A nanobody against a helix and strand of UPF0102 protein CL928_11055

The flank of a helix offers a binder mixed chemistry: nonpolar patches to cover, polar side chains to accommodate, and a backbone whose hydrogen bonds are largely spoken for. The bacterial UPF0102 protein CL928_11055 posed this problem at a site made of a helix, the turn after it and neighboring strands. All structures and binding effects described here were computed, and none was measured.

Target sequence: MPVDSIDDRVSLGERGEDAAASFLETRGHRVIARRFRTQQGEIDLISQRGSHLYFVEVKVRRHHHNEFRYGDGLQAVGPRKQRKIVSVSQIFIDRNRLHGLVPHFSVIAIDQHAKAAELHFLPDAFDAT

Starting nanobody: QVQLQESGGGLVQAGGSLRLSCAGSGRIDDDYYFAWFRQAPGKEREFVSSIKLSSGDTVYRDSVKGRFTIARDNAANAVYLQMNSLKPEDTAVYYCAAVPDDGIGLYWGQGTQVTVSS

Predicted starting complex, target first:
């Protein structure tokens, strides 16, 4: 029984990143990097599906009972973080010669309730511009 | 609520075959993916294969392509994984997962042990 208390295991991003990677792989993504770090910042997951390249921020939110709402601001990434992700993504693309792929700046939001967790994938949460 | 039960694991010699089954209960419809993952001792869980129930579209990890086949059982909320040409490196606990197409939820089975002896 892996988890009655999934919130104990989806803490501080590590287990959330595992769940997010599994979610993407189930949908045909190849996860090609995790925690890609540069001096300018870090991207939680990078995946490819066909000609599409996804730079994914994983966010975990714990809800009190009955406070969960779909489409809530959980998915938002602030302008400073957006600029960091875009900058790091350009470094990744340059190093790996991936200029021919279509980039997406994505969020996977993991909402934790008392005994459950839910994933929401926003493939185009923000633009580079 | 979705509940998943794996079966069909066991001990087999290298080059042999096993068929794993995953039966689901609860509200599973054609808007789900079923997937197999595996985890060997001391290693991270890794994706093996998935199938989208509505279309029959499948995905395989490269190292199992041509050896493993995932398919749905049309008579039930079930999928199976046919594993041929088994290698010792396929030894792991195999987990079934169900994922709604809309991305809400990720349901796991309890796992079934597969051991491939050389």
């Amino acid at each position: 029984m892996p988890v009655d208390s999934i919130d104990d295991r989806v803490s501080l991003g590590e287990r959330g990143e595992d769940a997010a990677a599994s979610f993407l792989e189930t949908r045909g993504h190849r996860v090609i990097a995790r925690r890609f770090r540069t001096q300018q910042g870090e991207i939680d997951l990078i995946s490819q599906r066909g000609s599409h390249l996804y730079f994914v921020e994983v966010k975990v939110r714990r809800h009190h009972h009955n406070e969960f709402r779909y489409g809530d601001g959980l998915q938002a990434v602030g302008p400073r973080k957006q600029r960091k992700i875009v900058s790091v993504s350009q470094i990744f693309i340059d190093r790996n010669r991936l200029h021919g792929l279509v980039p997406h700046f994505s969020v996977i939001a993991i909402d934790q309730h008392a005994k459950a967790a839910e994933l929401h994938f926003l493939p185009d949460a923000f633009d580079a511009t | 609520q979705v509940q998943l039960q794996e079966s069909g694991g066991g001990l087999v010699q290298a080059g042999g075959s096993l068929r794993l089954s995953c039966a689901g209960s609860g509200r599973i419809d054609d808007d789900y993916y079923f997937a197999w993952f595996r985890q060997a001792p001391g290693k991270e869980r890794e994706f093996v294969s998935s199938i989208k129930l509505s279309s029959g579209d499948t995905v395989y990890r490269d190292s199992v392509k041509g050896r493993f086949t995932i398919a749905r059982d049309n008579a039930a909320n079930a999928v199976y994984l046919q594993m041929n040409s088994l290698k010792p490196e396929d030894t792991a606990v195999y987990y079934c997962a169900a994922v709604p197409d809309d991305g809400i939820g990720l349901y796991w089975g309890q796992g079934t042990q597969v051991t491939v002896s050389s």

Residues are numbered sequentially along each chain, without an antibody numbering scheme. In the starting model, the binder's Y33, A35, F47, S50 and V99 gathered around target T26, while its F37 lay against target S22 and its V59 against target G28. In the binder's CDR3 loop, the backbones of P100 and D101 hydrogen-bonded to target R27, and I104 and L106 reached target E118 and L119. Binder D62 formed a salt bridge with target R30. Each mutant was compared with the parent sequence, meaning the best design up to that point.

The substitution P100->E, in CDR3, severely compromised predicted affinity. The proline had hydrogen-bonded to target R27 through its backbone, whereas the mutant could not be placed reliably on the target. Although glutamate can pair with arginine, the rigidity of proline may have mattered more by holding that backbone in position.

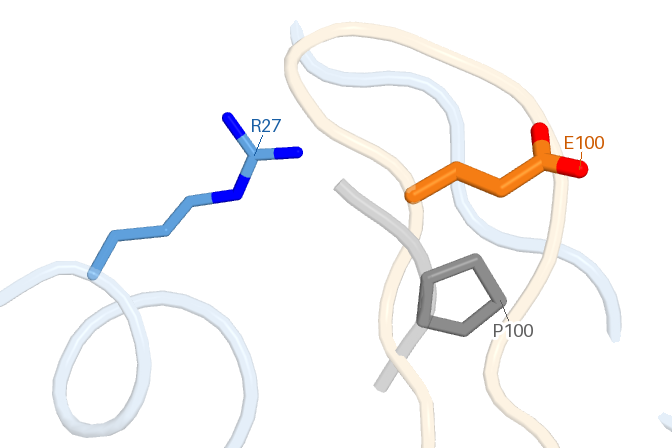
P100->E near target R27, with the old side chain in gray, the new one in orange and target residues in blue. Each close-up shows one of several predicted models, with close polar atoms joined by dashes; the discussion ignores those that don't recur across predictions.

In the L106->Y mutant, modelled binding was about as strong as in the parent sequence. Leucine had rested on target L119, while tyrosine lay against target F23 and hydrogen-bonded to T26 and the backbone of S22. The binder shifted, losing its A35 contact with T26, its V99 contact with F23 and its D62 salt bridge. Gains and losses apparently cancelled, and leucine was kept.

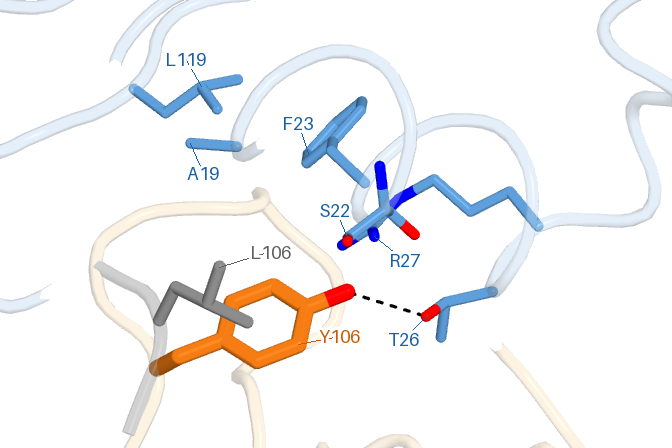
L106->Y with target A19, S22, F23, T26, R27 and L119.

For L106->V, the prediction was a loss of affinity. No dependable pose remained to replace the one in which leucine met target L119. Valine is also nonpolar, but it is shorter and branches close to the backbone, so it may have lacked the reach.

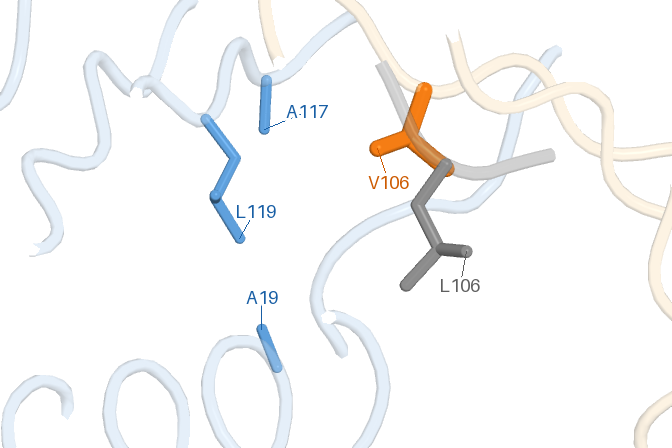
L106->V with target A19, A117 and L119.

When Y33->V was made in CDR1, predicted binding fell sharply. The tyrosine had covered target T26 and R27, and with valine the complex was poorly defined. An aromatic ring can lie broadly against a threonine methyl and an arginine side chain, a surface that valine probably could not supply.

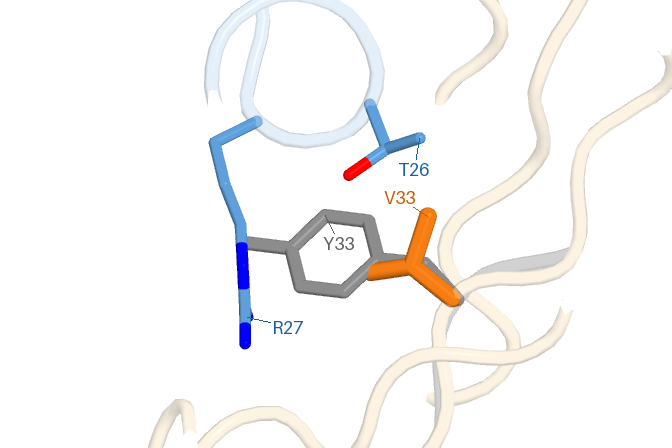
Y33->V beside target T26 and R27.

The CDR2 substitution K52->D improved predicted affinity. Neither residue touched the target consistently, but the pose moved. Binder V99 gained contact with target R27, binder L106 met target F23, and binder G105 formed a backbone-to-backbone hydrogen bond with target L119. Binder S50 gave up its hydrogen bond to the T26 backbone. Reversing the charge may have suited a site bearing arginines, and this mutant became the parent sequence.

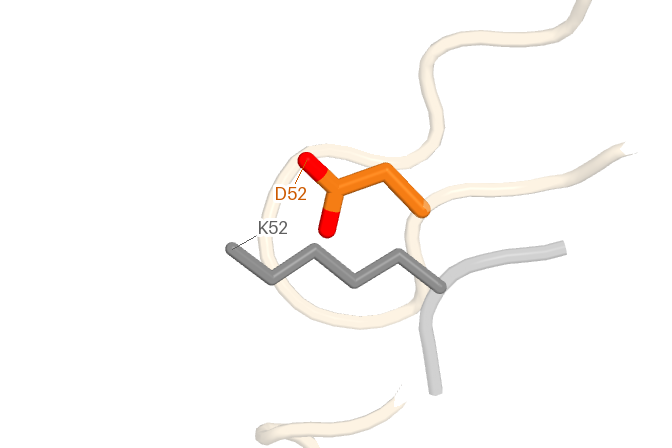
K52->D, with no target residue close enough to be drawn.

The Y33->Q mutant was expected to bind far more weakly than its parent. The ring's packing on target T26 and R27 gave way to an uncertain pose. Glutamine offered more length than valine and could form hydrogen bonds, yet it fared badly too, which pointed to a need for the broad aromatic face.

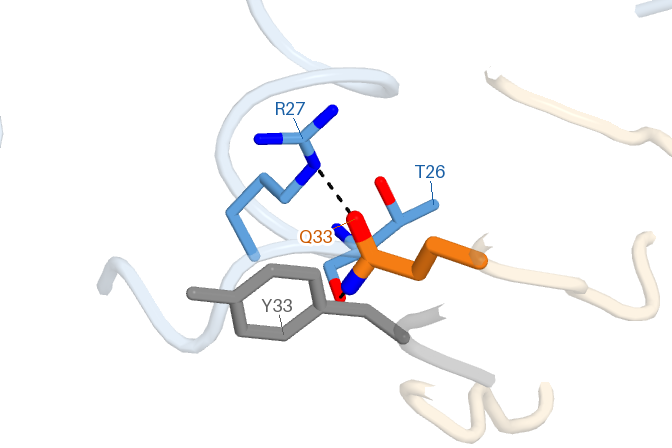
Y33->Q beside target T26 and R27.

The computed effect of D102->S, in CDR3, was a large loss of affinity. The aspartate had no persistent target contact, and serine only grazed target L119. The pose shifted, restoring the binder's S50 hydrogen bond but undoing the V99, G105 and L106 contacts gained with K52->D. The aspartate may have acted indirectly, through loop shape or charge.

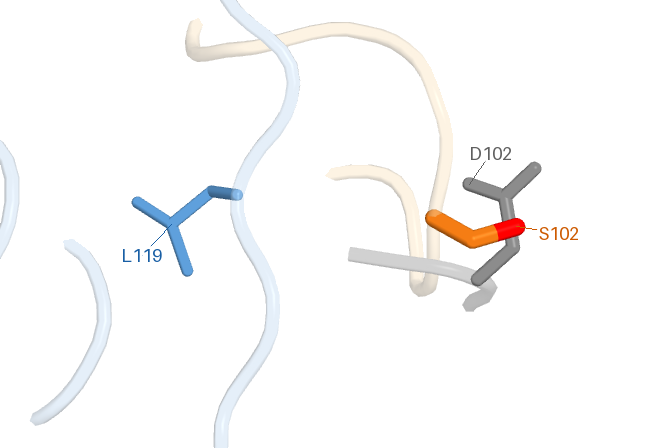
D102->S near target L119, with the old binder laid onto the new pose.

With G103->M, predicted binding dropped steeply. The glycine had made no lasting contact, and the mutant yielded no trustworthy complex, so contacts did not explain the result. Glycine permits tight backbone turns and takes little room, and this part of CDR3 may have needed either property.

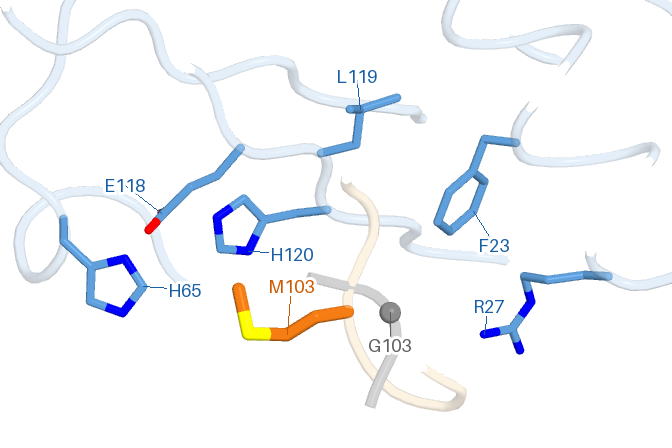
G103->M laid onto the earlier design's pose, with target F23, R27, H65, E118, L119 and H120.

Predicted affinity was badly compromised by L106->K. In the parent sequence, leucine now nestled among target A19, S22, F23 and L119, but lysine left the binder without a convincing placement. Bringing a charged amine into this largely nonpolar patch probably cost hydration that nothing repaid.

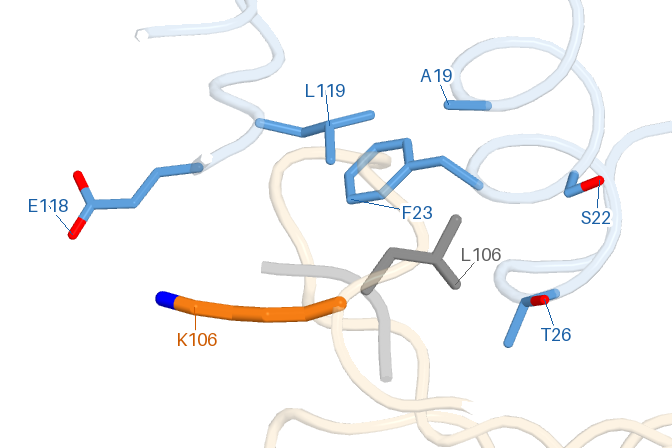
L106->K laid onto the earlier design's pose, with target A19, S22, F23, T26, E118 and L119.

In the F34->W mutant, the modelled association was much weaker than in the parent sequence. This CDR1 phenylalanine had only brushed target T26, and tryptophan gave no reliable pose. Since this position usually points into a nanobody's core, the larger ring may have displaced the adjacent binder residues Y33 and A35.

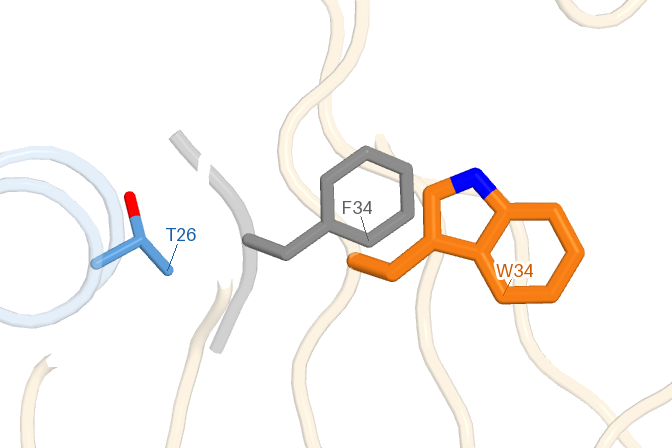
F34->W near target T26.

For D31->N, also in CDR1, the calculations indicated a gain in affinity. Neither side chain engaged the target steadily, and no contact changed elsewhere. The substitution removed a negative charge while preserving size, but the contacts did not reveal why that helped. It was carried forward into the parent sequence.

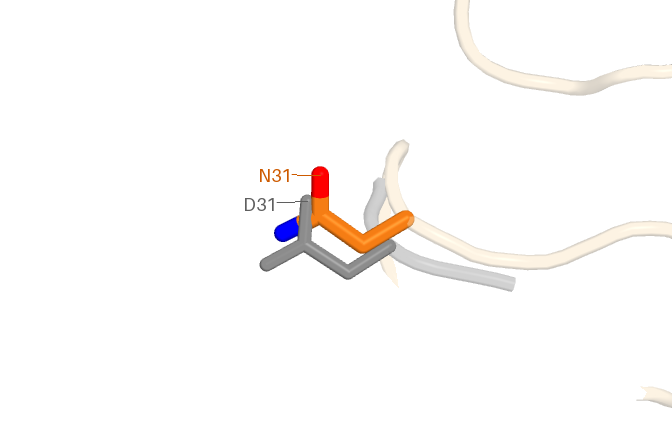
D31->N, with no target residue near enough to be shown.

Making V99->T in CDR3 raised predicted binding. Threonine packed against target F23, T26 and R27 just as valine had, and binder G103 gained a backbone-to-backbone hydrogen bond with target F121. Exchanging a methyl for a hydroxyl preserved the shape and may have suited these partly polar surroundings. This mutant became the new parent.

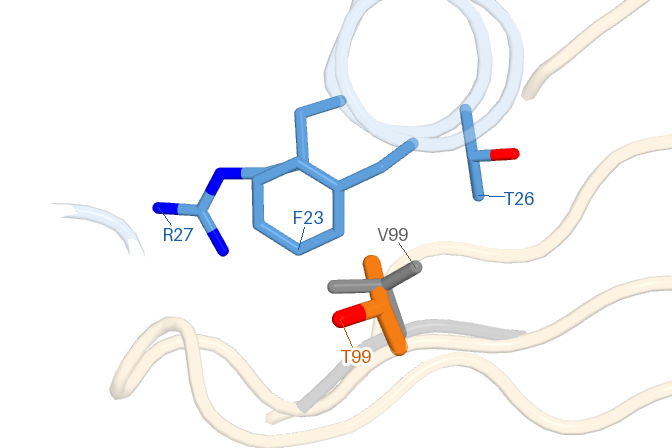
V99->T against target F23, T26 and R27.

The substitution L106->S greatly reduced predicted affinity. Leucine had been lying on target S22 and F23, and with serine no pose could be assigned with confidence. Together with the tyrosine, valine and lysine mutants, this suggested that the position required a sizeable, mostly nonpolar side chain.

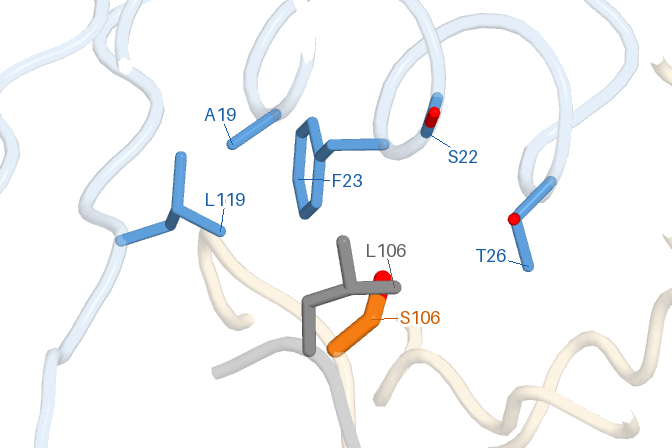
L106->S laid onto the earlier design's pose, with target A19, S22, F23, T26 and L119.

The T99->I mutant was predicted to hold the target far less tightly than its parent. Threonine had fitted against target F23, T26 and R27, whereas isoleucine left the binding mode unresolved. Because the equally nonpolar valine had been accommodated, the extra carbon was the likelier cause, implying a tight space.

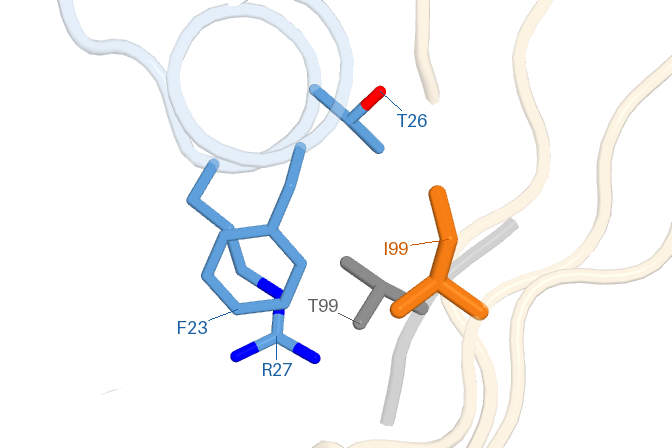
T99->I against target F23, T26 and R27.

For S54->A in CDR2, the prediction was no real difference in affinity. Neither serine nor alanine maintained contact with the target, so the hydroxyl apparently contributed little. The parent sequence kept its serine.

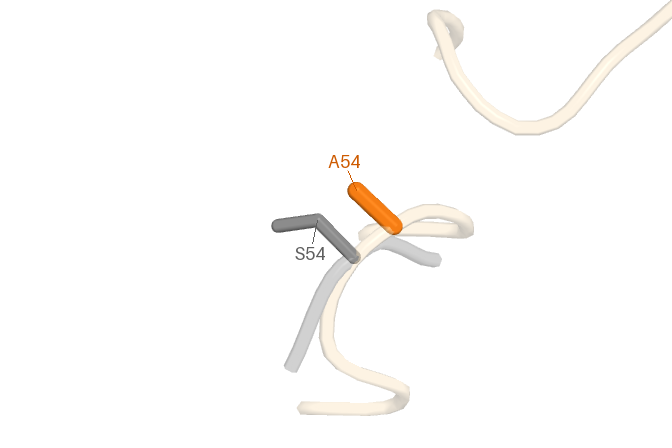
S54->A, with no target residue within drawing range.

When A35->S was introduced in CDR1, computed binding declined sharply. The alanine methyl had packed on target T26, and the serine mutant lacked a well-defined pose. Even a small hydroxyl can be costly if it is buried without a hydrogen-bonding partner, as may have happened here.

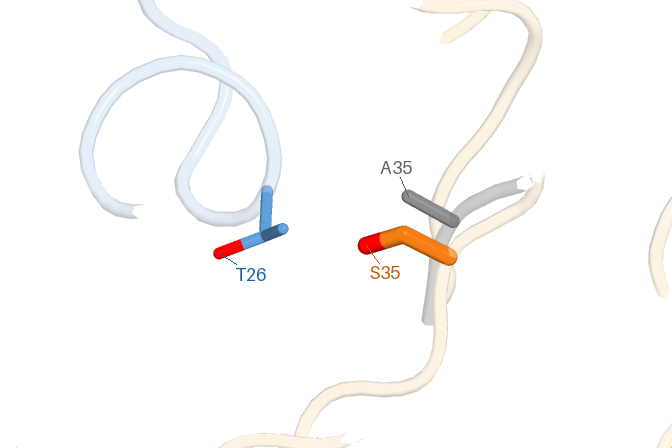
A35->S beside target T26.

Predicted affinity also suffered heavily with A35->E. The close fit of alanine against target T26 was lost to a complex that could not be modelled confidently. Glutamate added both bulk and charge near target E25. As with serine, the likely explanation was a snug, nonpolar contact with little tolerance for larger or polar groups.

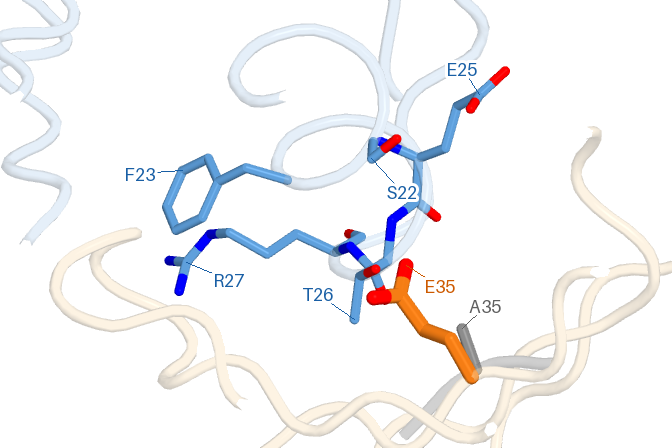
A35->E laid onto the earlier design's pose, with target S22, F23, E25, T26 and R27.

In the D101->S mutant, predicted binding was about as strong as in the parent sequence, which was retained. Serine preserved the backbone hydrogen bond to target R27, consistent with an interaction that did not need the carboxylate. The bond between binder G103 and target F121 disappeared, suggesting that it was not decisive by itself.

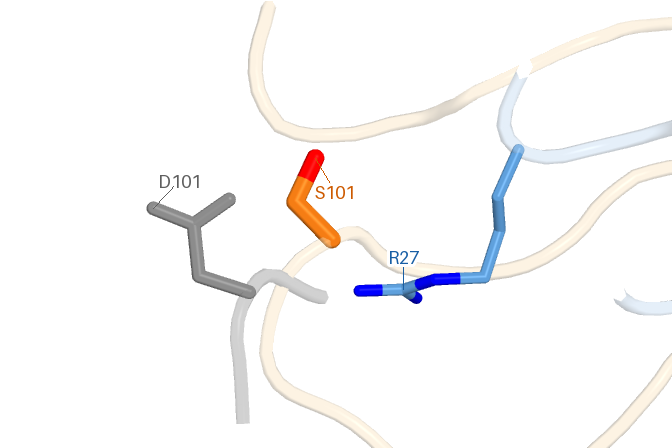
D101->S beside target R27.

The best design overall combined K52->D, D31->N and V99->T, and was predicted to bind far better than the starting nanobody.

Final nanobody: QVQLQESGGGLVQAGGSLRLSCAGSGRIDDNYYFAWFRQAPGKEREFVSSIDLSSGDTVYRDSVKGRFTIARDNAANAVYLQMNSLKPEDTAVYYCAATPDDGIGLYWGQGTQVTVSS

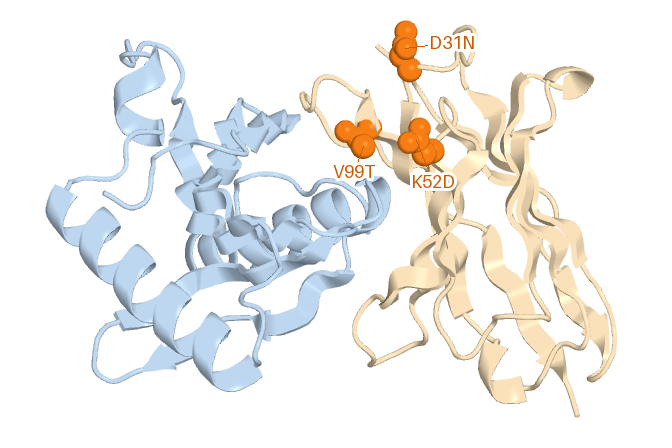
The whole final complex, with the target in pale blue, the binder in pale orange and side chains that differ from the start as orange spheres.

The final interface was modelled with moderate confidence. In it, target R49 formed a salt bridge with binder D52 and a hydrogen bond with binder Y33. That salt bridge was not evident when the aspartate was introduced, so it offered only a tentative explanation for the predicted gain. Binder F37 and W108 packed on target S22, while binder E44 lay near the like-charged target D18, a possible repulsion that went untested.

The predictions favored a binder that enclosed target F23, T26 and R27 with closely fitted side chains and met the strand at target L119 and F121 backbone to backbone. On the binder, this meant an aromatic ring at 33, alanine at 35, a small branched residue at 99, preferably threonine, and leucine or tyrosine at 106. They also favored aspartate at 52, asparagine at 31, and retention of F34, P100, D102 and G103, probably as supports for the binding surface. Positions 54 and 101 tolerated the small replacements tried. The changes to avoid were loss of the ring at 33, added bulk at 34, 99 or 103, polar groups at 35, and short or charged side chains at 106.